# Side-chain changes in a nanobody against an HPt domain

The target is an HPt domain-containing protein from Erythrobacteraceae.

Target sequence: MSADEEWLAPLRAKFAGRLTREVEALRTAWTRRDRETVIDRAHKLAGLAGMLGAPEVGEAALELEETARSGADYAGQLFQLIAAIERARS

Starting nanobody (numbered sequentially along the chain, not by an antibody scheme): QVQLQESGGGLVQAGGSLRLSCAASGRTSNIDILGWFRKAPGKEREFVAAIILNFDLAYYADSVKGRFAFSRDNAKNTVYLQMNSLKPEDTAVYYCVAGTGPSPRRYGPEYSTYWGQGTQVTVSS

Modelled complex:
Amino acid sequence: MSADEEWLAPLRAKFAGRLTREVEALRTAWTRRDRETVIDRAHKLAGLAGMLGAPEVGEAALELEETARSGADYAGQLFQLIAAIERARS
Amino acid sequence: QVQLQESGGGLVQAGGSLRLSCAASGRTSNIDILGWFRKAPGKEREFVAAIILNFDLAYYADSVKGRFAFSRDNAKNTVYLQMNSLKPEDTAVYYCVAGTGPSPRRYGPEYSTYWGQGTQVTVSS
């Protein structure tokens, strides 16, 4: 593991622990039809997830962000992101 | 490019405090992670602390936990590391480090790491 990878490893564990709260925030935003919160949460996840060891989460978050910003129905992308988060937690 | 400016180092007696500053300039909008490492003579570089900025999640090395704490001034793009209860073993050059992710394509280009030039912290008995 390179020196750069060593400093990220403890942060990956912290990020993995945070992912449960992110699922809850996404489900709540979807139930409330709060498109802006969905966009914000997806944007933040897309920016970090690959660096912190969860590339599937990053990809799904990017797709959700793009779909939600477009004004399209984003339910499919939302649940794909939640599934990716749950896979990354195992 | 990102440039990092450390400040706040110096000489302090054991038990004292210092506050290190890390100011970022350049393409600061894609900085995702900031951290601190330290290097003492004859020792390998050691992780001290890091923070995930957008999630406000911090991690501290066991040797500094409870004594060092991050704070942040978003208006100034400045991250502070408060160092309390300093010990001679904390003597080192302290380096600020930034991790920048690629654009939203997390599976695309590699992330980049930028290092400051370091600030000396000396803790005397």

All structures and effects on binding described here come from computer prediction, not from measurement.

## CDR2 and the target's Arg18

Q: What does p.Phe55Lys + p.Tyr111His do to the starting nanobody?

A: The modelled interaction gets much weaker, and the variant is dropped. In the parent, Phe55 of CDR2 lies against the target's Phe15, Arg18, Glu22, Lys44 and Leu48, while Tyr111 of CDR3 meets its Asp4, Leu8 and Met51. The variant cannot be placed reliably. Lysine may suit a greasy patch edged with positive charges poorly, but either change could be responsible.

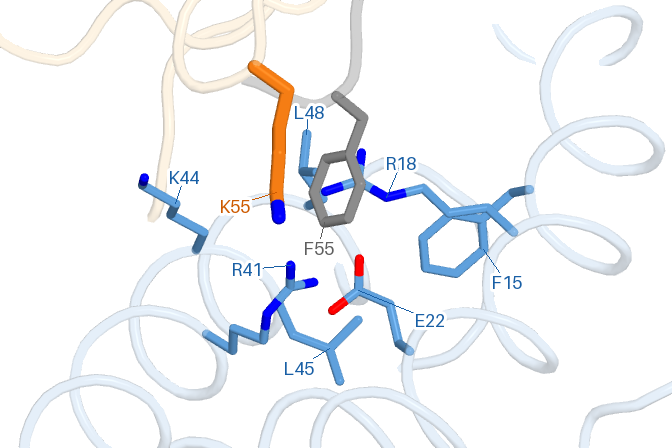
The p.Phe55Lys change near target Phe15, Arg18, Lys44 and Leu48, with the old side chain gray, the new one orange and target residues blue. Only one of the repeated predictions is pictured each time, with dashes for its possible hydrogen bonds; the text follows the consensus of the predictions, so the two can differ.

Q: How does p.Leu57Ile, also in CDR2, compare?

A: It is predicted to be neutral, so the parent stays. Leu57 touches the target's Arg18, and isoleucine reaches its Lys14 and Phe15 as well. The two isomers seem to serve equally, and a wider set of contacts need not mean a better design.

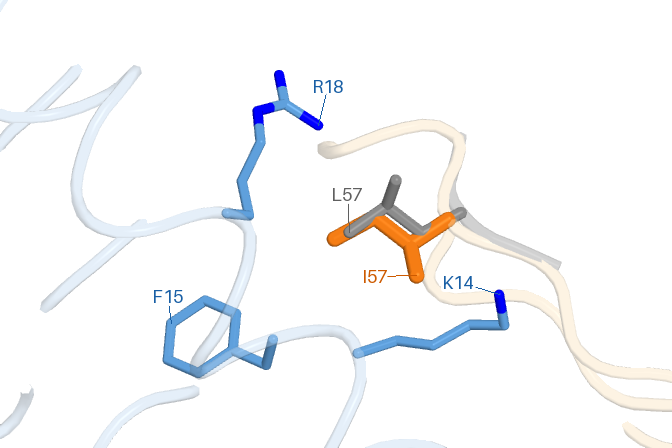
The p.Leu57Ile change beside target Lys14, Phe15 and Arg18.

## Around the target's Trp7 and Met51

Q: What follows from p.Pro104Gln + p.Arg106Tyr + p.Tyr111Lys in CDR3?

A: This variant scores below the parent and is set aside. Binder positions 104 and 106 are marginal to the interface before and after. Lys111, however, keeps none of tyrosine's contacts with the target's Asp4, Leu8 and Met51. Elsewhere, binder Ile33 gains target Leu52, but binder Phe47, Ile52 and Phe55 each lose a hydrophobic partner. A charge at 111 is a plausible cause, though it is not tested alone.

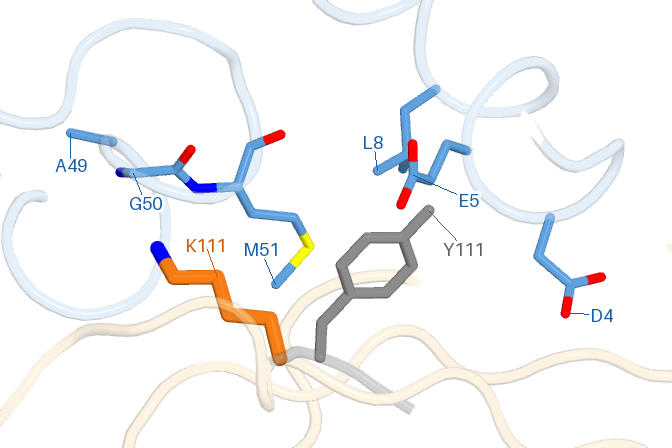
The p.Tyr111Lys change near target Asp4, Leu8 and Met51.

Q: What happens with p.Ala50Met in CDR2?

A: It comes out far behind in the prediction and is discarded. Ala50 rests its methyl group against the target's Trp7 and Leu11, whereas the methionine variant has no dependable binding position. Both residues are nonpolar, so the likely problem is lack of room.

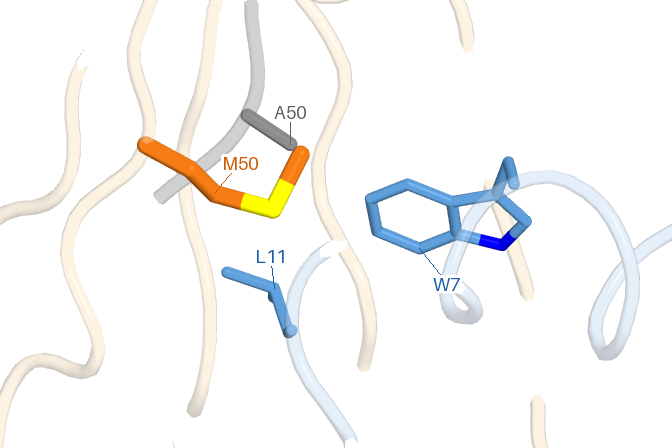
The p.Ala50Met change beside target Trp7 and Leu11.

Q: And p.Val97Thr, at the base of CDR3?

A: The change is predicted to be deleterious, and valine stays. Val97 contacts the target's Trp7; with threonine, the complex becomes uncertain. Threonine has nearly the same shape but swaps a methyl for a hydroxyl, which suggests that this spot beside the indole ring prefers a nonpolar group.

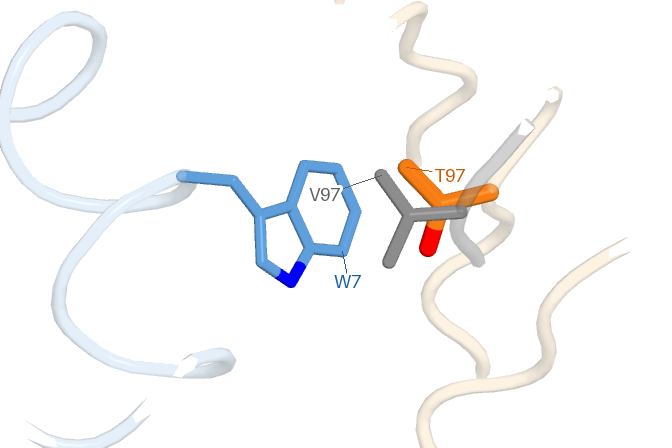
The p.Val97Thr change beside target Trp7.

Q: How does p.Tyr59His + p.Pro109Thr + p.Tyr111Met fare?

A: The modelled interaction gets stronger, and this variant becomes the parent. His59 in CDR2 keeps tyrosine's contacts with the target's Pro10 and Lys14. In CDR3, Thr109 reaches target Gly50, where proline had no stable partner, and Met111 adds target Trp7 to Asp4, Leu8 and Met51. Binder Phe37 also gains target Glu6. Flexible, nonpolar methionine may fit this surface well, but the credit belongs to the set.

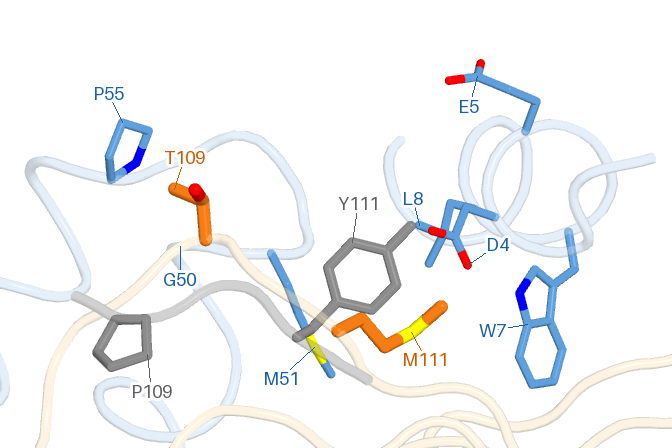
The p.Tyr111Met and p.Pro109Thr changes near target Asp4, Trp7, Leu8, Gly50 and Met51.

## CDR2 and the target's Lys44

Q: What is the effect of p.Asn54Ala?

A: It scores above the parent and is carried forward. Both asparagine and alanine touch the target's Lys44, and binder Arg105 now meets target Gly47. The amide is evidently dispensable, and a methyl may sit more easily against lysine's carbon chain, but the contacts do not clearly explain the gain.

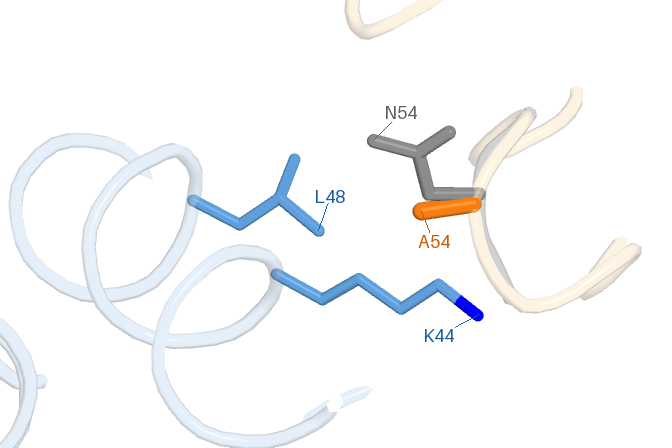
The p.Asn54Ala change near target Lys44 and Leu48.

Q: Where does p.Phe55Leu + p.Arg105Lys stand?

A: It comes out about level in the prediction, leaving the parent in place. Leu55 retains the target's Phe15, Arg18 and Leu48 and the backbone hydrogen bond to Arg18, while giving up Glu22, Lys44 and Leu45. Lys105 in CDR3 loses arginine's hydrogen bond to the backbone of target Gly47. This suggests that position 55 needs hydrophobic bulk more than an aromatic ring, and that the Arg105 bond matters little.

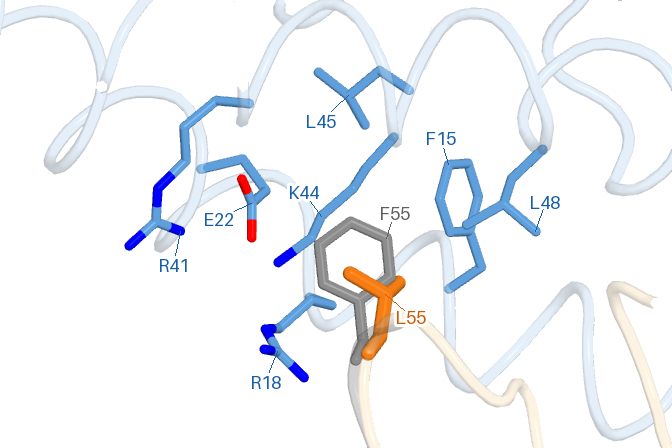
The p.Phe55Leu change among target Phe15, Arg18, Glu22, Lys44, Leu45 and Leu48.

## CDR1, CDR3 and the central hydrophobic surface

Q: What does p.Gly35Ser + p.Ala98Tyr do?

A: The modelled interaction gets weaker, so neither change is kept. Gly35 in CDR1 and Ala98 in CDR3 only graze the target's Trp7. Ser35 presses closer to that ring, while Tyr98 finds no lasting partner. Binder Val97 loses Trp7, and binder Phe37 and Arg105 lose target Glu6 and Gly47. Added bulk may disturb the fit around the tryptophan.

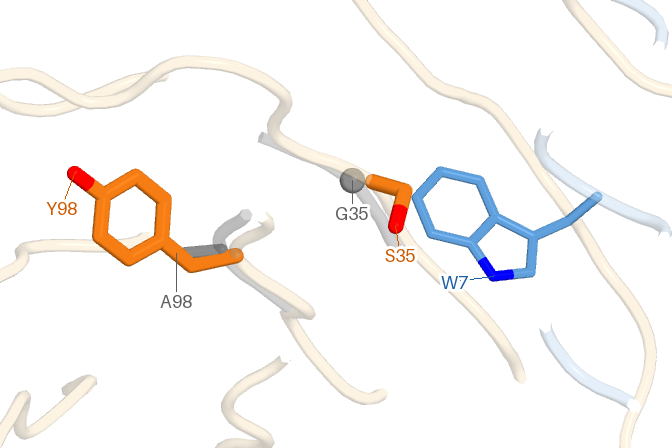
The p.Gly35Ser and p.Ala98Tyr changes near target Trp7.

Q: How about p.Gly101Asp in CDR3?

A: The prediction is essentially unchanged, and the parent stays. Aspartate turns glycine's glancing contact with the target's Met51 into a fuller one, but binder His59 loses target Lys14 and binder Arg105 loses target Gly47. Position 101 appears to have room for a side chain, with no net benefit from this one.

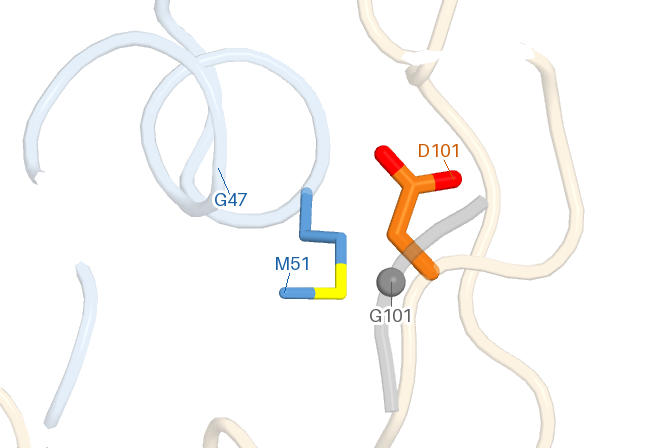
The p.Gly101Asp change near target Gly47 and Met51.

Q: What comes of p.Phe55Asp + p.Arg105Val + p.Gly108Arg?

A: The variant scores far below the parent and is dropped. Asp55 forms a salt bridge with the target's Arg18 but abandons phenylalanine's other partners, including Phe15 and Leu48. Binder Asp32, Ala54 and Leu57 lose contacts too. In CDR3, Val105 lets go of target Gly47, and Arg108 merely brushes target Gly50. The changes are not separated, but a salt bridge looks like a poor exchange for hydrophobic cover at 55.

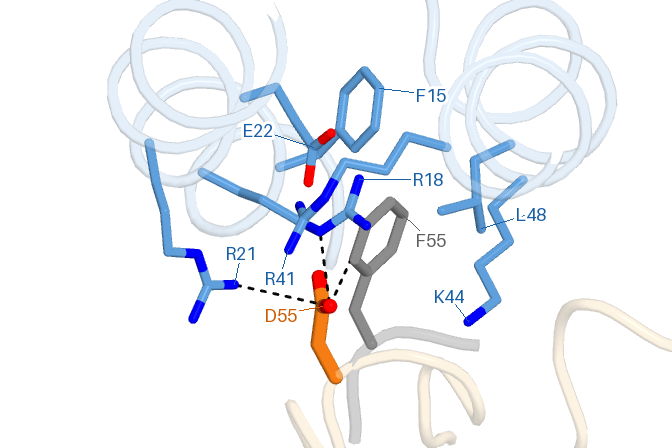
The p.Phe55Asp change near target Phe15, Arg18, Lys44 and Leu48.

Q: What about p.Leu34Phe + p.Arg105Gln + p.Thr109Leu?

A: Together they are predicted to be deleterious, and none is kept. Position 34 in CDR1 hardly meets the target's Trp7 with either residue. Gln105 loses the hydrogen bond to target Gly47, and Leu109 contacts target Pro55 instead of Gly50. Since the Lys105 variant loses the same bond without evident cost, position 109 or 34 may matter more here.

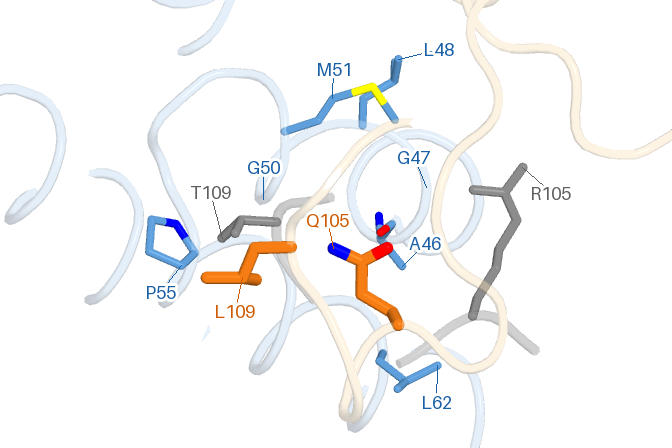
The p.Thr109Leu and p.Arg105Gln changes near target Gly47, Gly50 and Pro55.

Q: How does p.Gly35Tyr + p.Val97Ile compare with the parent?

A: It comes out behind in the prediction and is set aside. Tyr35 lies against the target's Trp7, but Ile97 no longer does. Binder Tyr107 gains target Pro55, while binder Phe37 loses target Glu6, Met111 loses target Leu8, and Thr113 loses its hydrogen bond to target Asp4. As with Ser35, a closer contact from position 35 accompanies losses nearby, which suggests crowding.

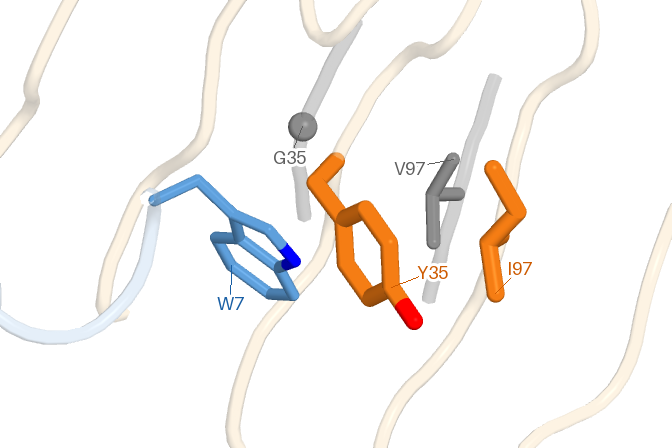
The p.Gly35Tyr and p.Val97Ile changes beside target Trp7.

Q: What does p.Met111Pro do by itself?

A: It weakens the modelled interaction, so methionine stays. Proline holds none of Met111's contacts with the target's Trp7, Leu8 and Met51. Binder Arg105 and Thr109 also disengage, and Phe55 loses its backbone hydrogen bond to target Arg18. Proline is probably too short to reach this patch and may also reshape CDR3.

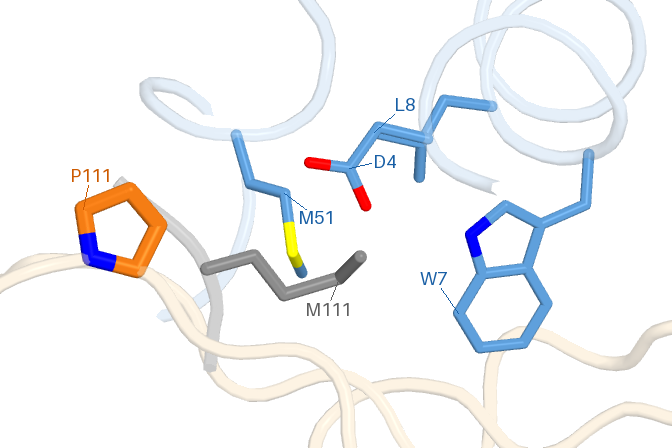
The p.Met111Pro change near target Asp4, Trp7, Leu8 and Met51.

Q: What is the result of p.Ile33Leu + p.Gly35Lys + p.Ile52Lys?

A: The variant falls far behind in the prediction and is discarded. In the parent, Ile33 of CDR1 touches the target's Trp7, Leu11 and Met51, Gly35 lies near its Trp7, and Ile52 of CDR2 meets its Leu11, Leu48 and Leu52. No trustworthy complex emerges for the variant. Burying lysines in so greasy a region is probably costly, and Leu33 cannot be judged separately.

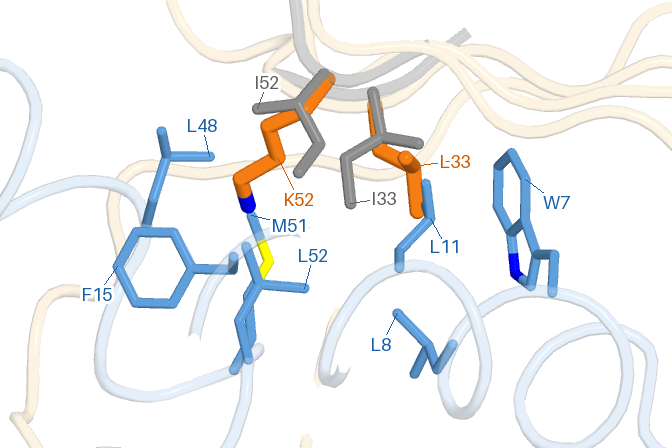
The p.Ile52Lys and p.Ile33Leu changes near target Trp7, Leu11, Leu48, Met51 and Leu52, with the variant overlaid on the parent's pose.

Q: How does p.Asp32Gly + p.Gly101Pro turn out?

A: The pair is predicted to be beneficial, and the variant becomes the parent. Asp32 in CDR1 sits against the target's Leu48 and Met51, which Gly32 only skims. Pro101 settles on target Gly47 and Met51. Binder Ile52 gains target Phe15, while binder Arg105 loses Gly47. Taking a charge off a nonpolar surface and adding a rigid nonpolar ring could both help, but their shares are unknown.

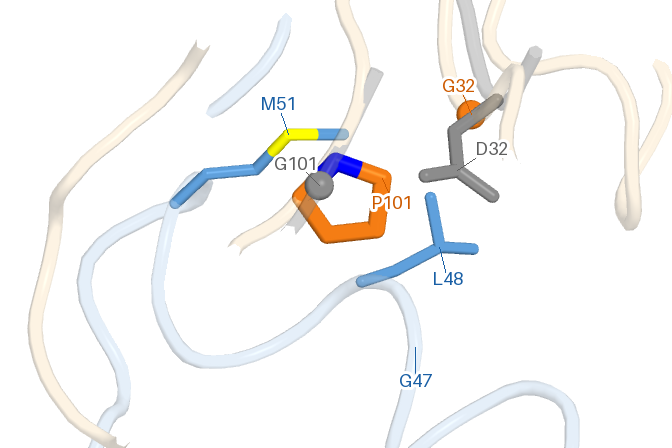
The p.Asp32Gly and p.Gly101Pro changes near target Gly47, Leu48 and Met51.

## CDR3 and the interface rim

Q: What happens with p.Gly99Leu + p.Tyr107Ser + p.Thr113Ser?

A: This variant scores below the parent, which is retained. Leu99 reaches the target's Trp7 and Leu8, where glycine has only faint contact with Trp7 and Met51. However, Ser107 gives up most of tyrosine's contact with target Glu59 and Leu62, and Ser113 loses the hydrogen bond to target Asp4. Binder Ile33 and His59 gain contacts, while Ala50, Ile52 and Ala58 lose some. Losses at the rim may outweigh the new packing, or Leu99 may itself crowd the site.

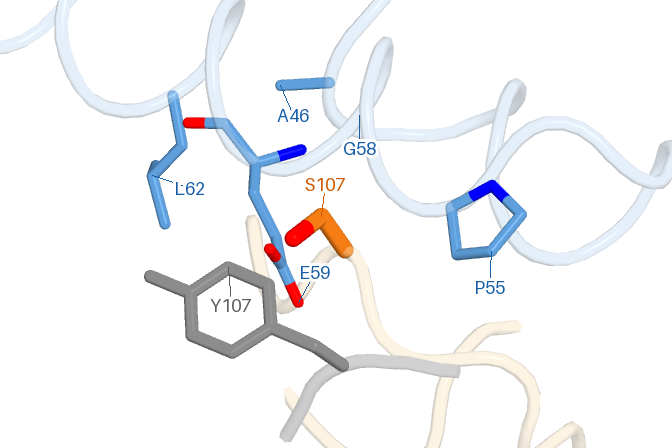
The p.Tyr107Ser change near target Glu59 and Leu62.

## What the target asks of a binder

The best design carries p.Asp32Gly + p.Asn54Ala + p.Tyr59His + p.Gly101Pro + p.Pro109Thr + p.Tyr111Met. It scores far above the starting nanobody, and its interface is predicted with confidence.

Final sequence: QVQLQESGGGLVQAGGSLRLSCAASGRTSNIGILGWFRKAPGKEREFVAAIILAFDLAHYADSVKGRFAFSRDNAKNTVYLQMNSLKPEDTAVYYCVAGTPPSPRRYGTEMSTYWGQGTQVTVSS

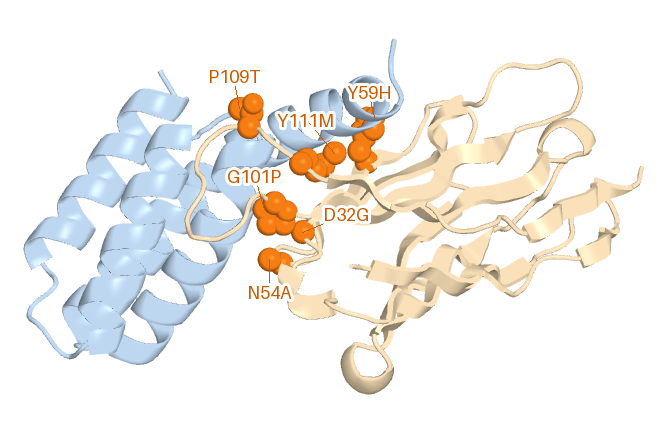
The whole final complex, with the target pale blue, the binder pale orange and side chains that differ from the start as orange spheres.

The predictions favor a close, nonpolar fit around the target's helical Trp7, Leu8, Leu11 and Met51. Binder Ile33, Phe37, Phe47, Ala50, Val97 and Met111 supply it. Position 50 should stay small, 97 does best as valine, and 111 suits a long, uncharged side chain. Every variant that replaces Gly35 does worse, though always alongside other changes.

Over the target's Phe15 and Leu48, the models favor hydrophobic residues at binder positions 52 and 55, with phenylalanine or leucine at 55 and alanine at 54. Position 57 accepts leucine or isoleucine. Gly32 with Pro101 is favored near target Gly47 and Met51. At the rim, the best design has Thr109 on target Gly50, Tyr107 on target Glu59 and Leu62, and Thr113 bonded to target Asp4, although none is tested alone.

The predictions argue against charged residues at binder positions 52, 55 and 111, against proline at 111, and against extra bulk around the target's Trp7. They also give no reason to trade hydrophobic cover for a salt bridge to the target's Arg18.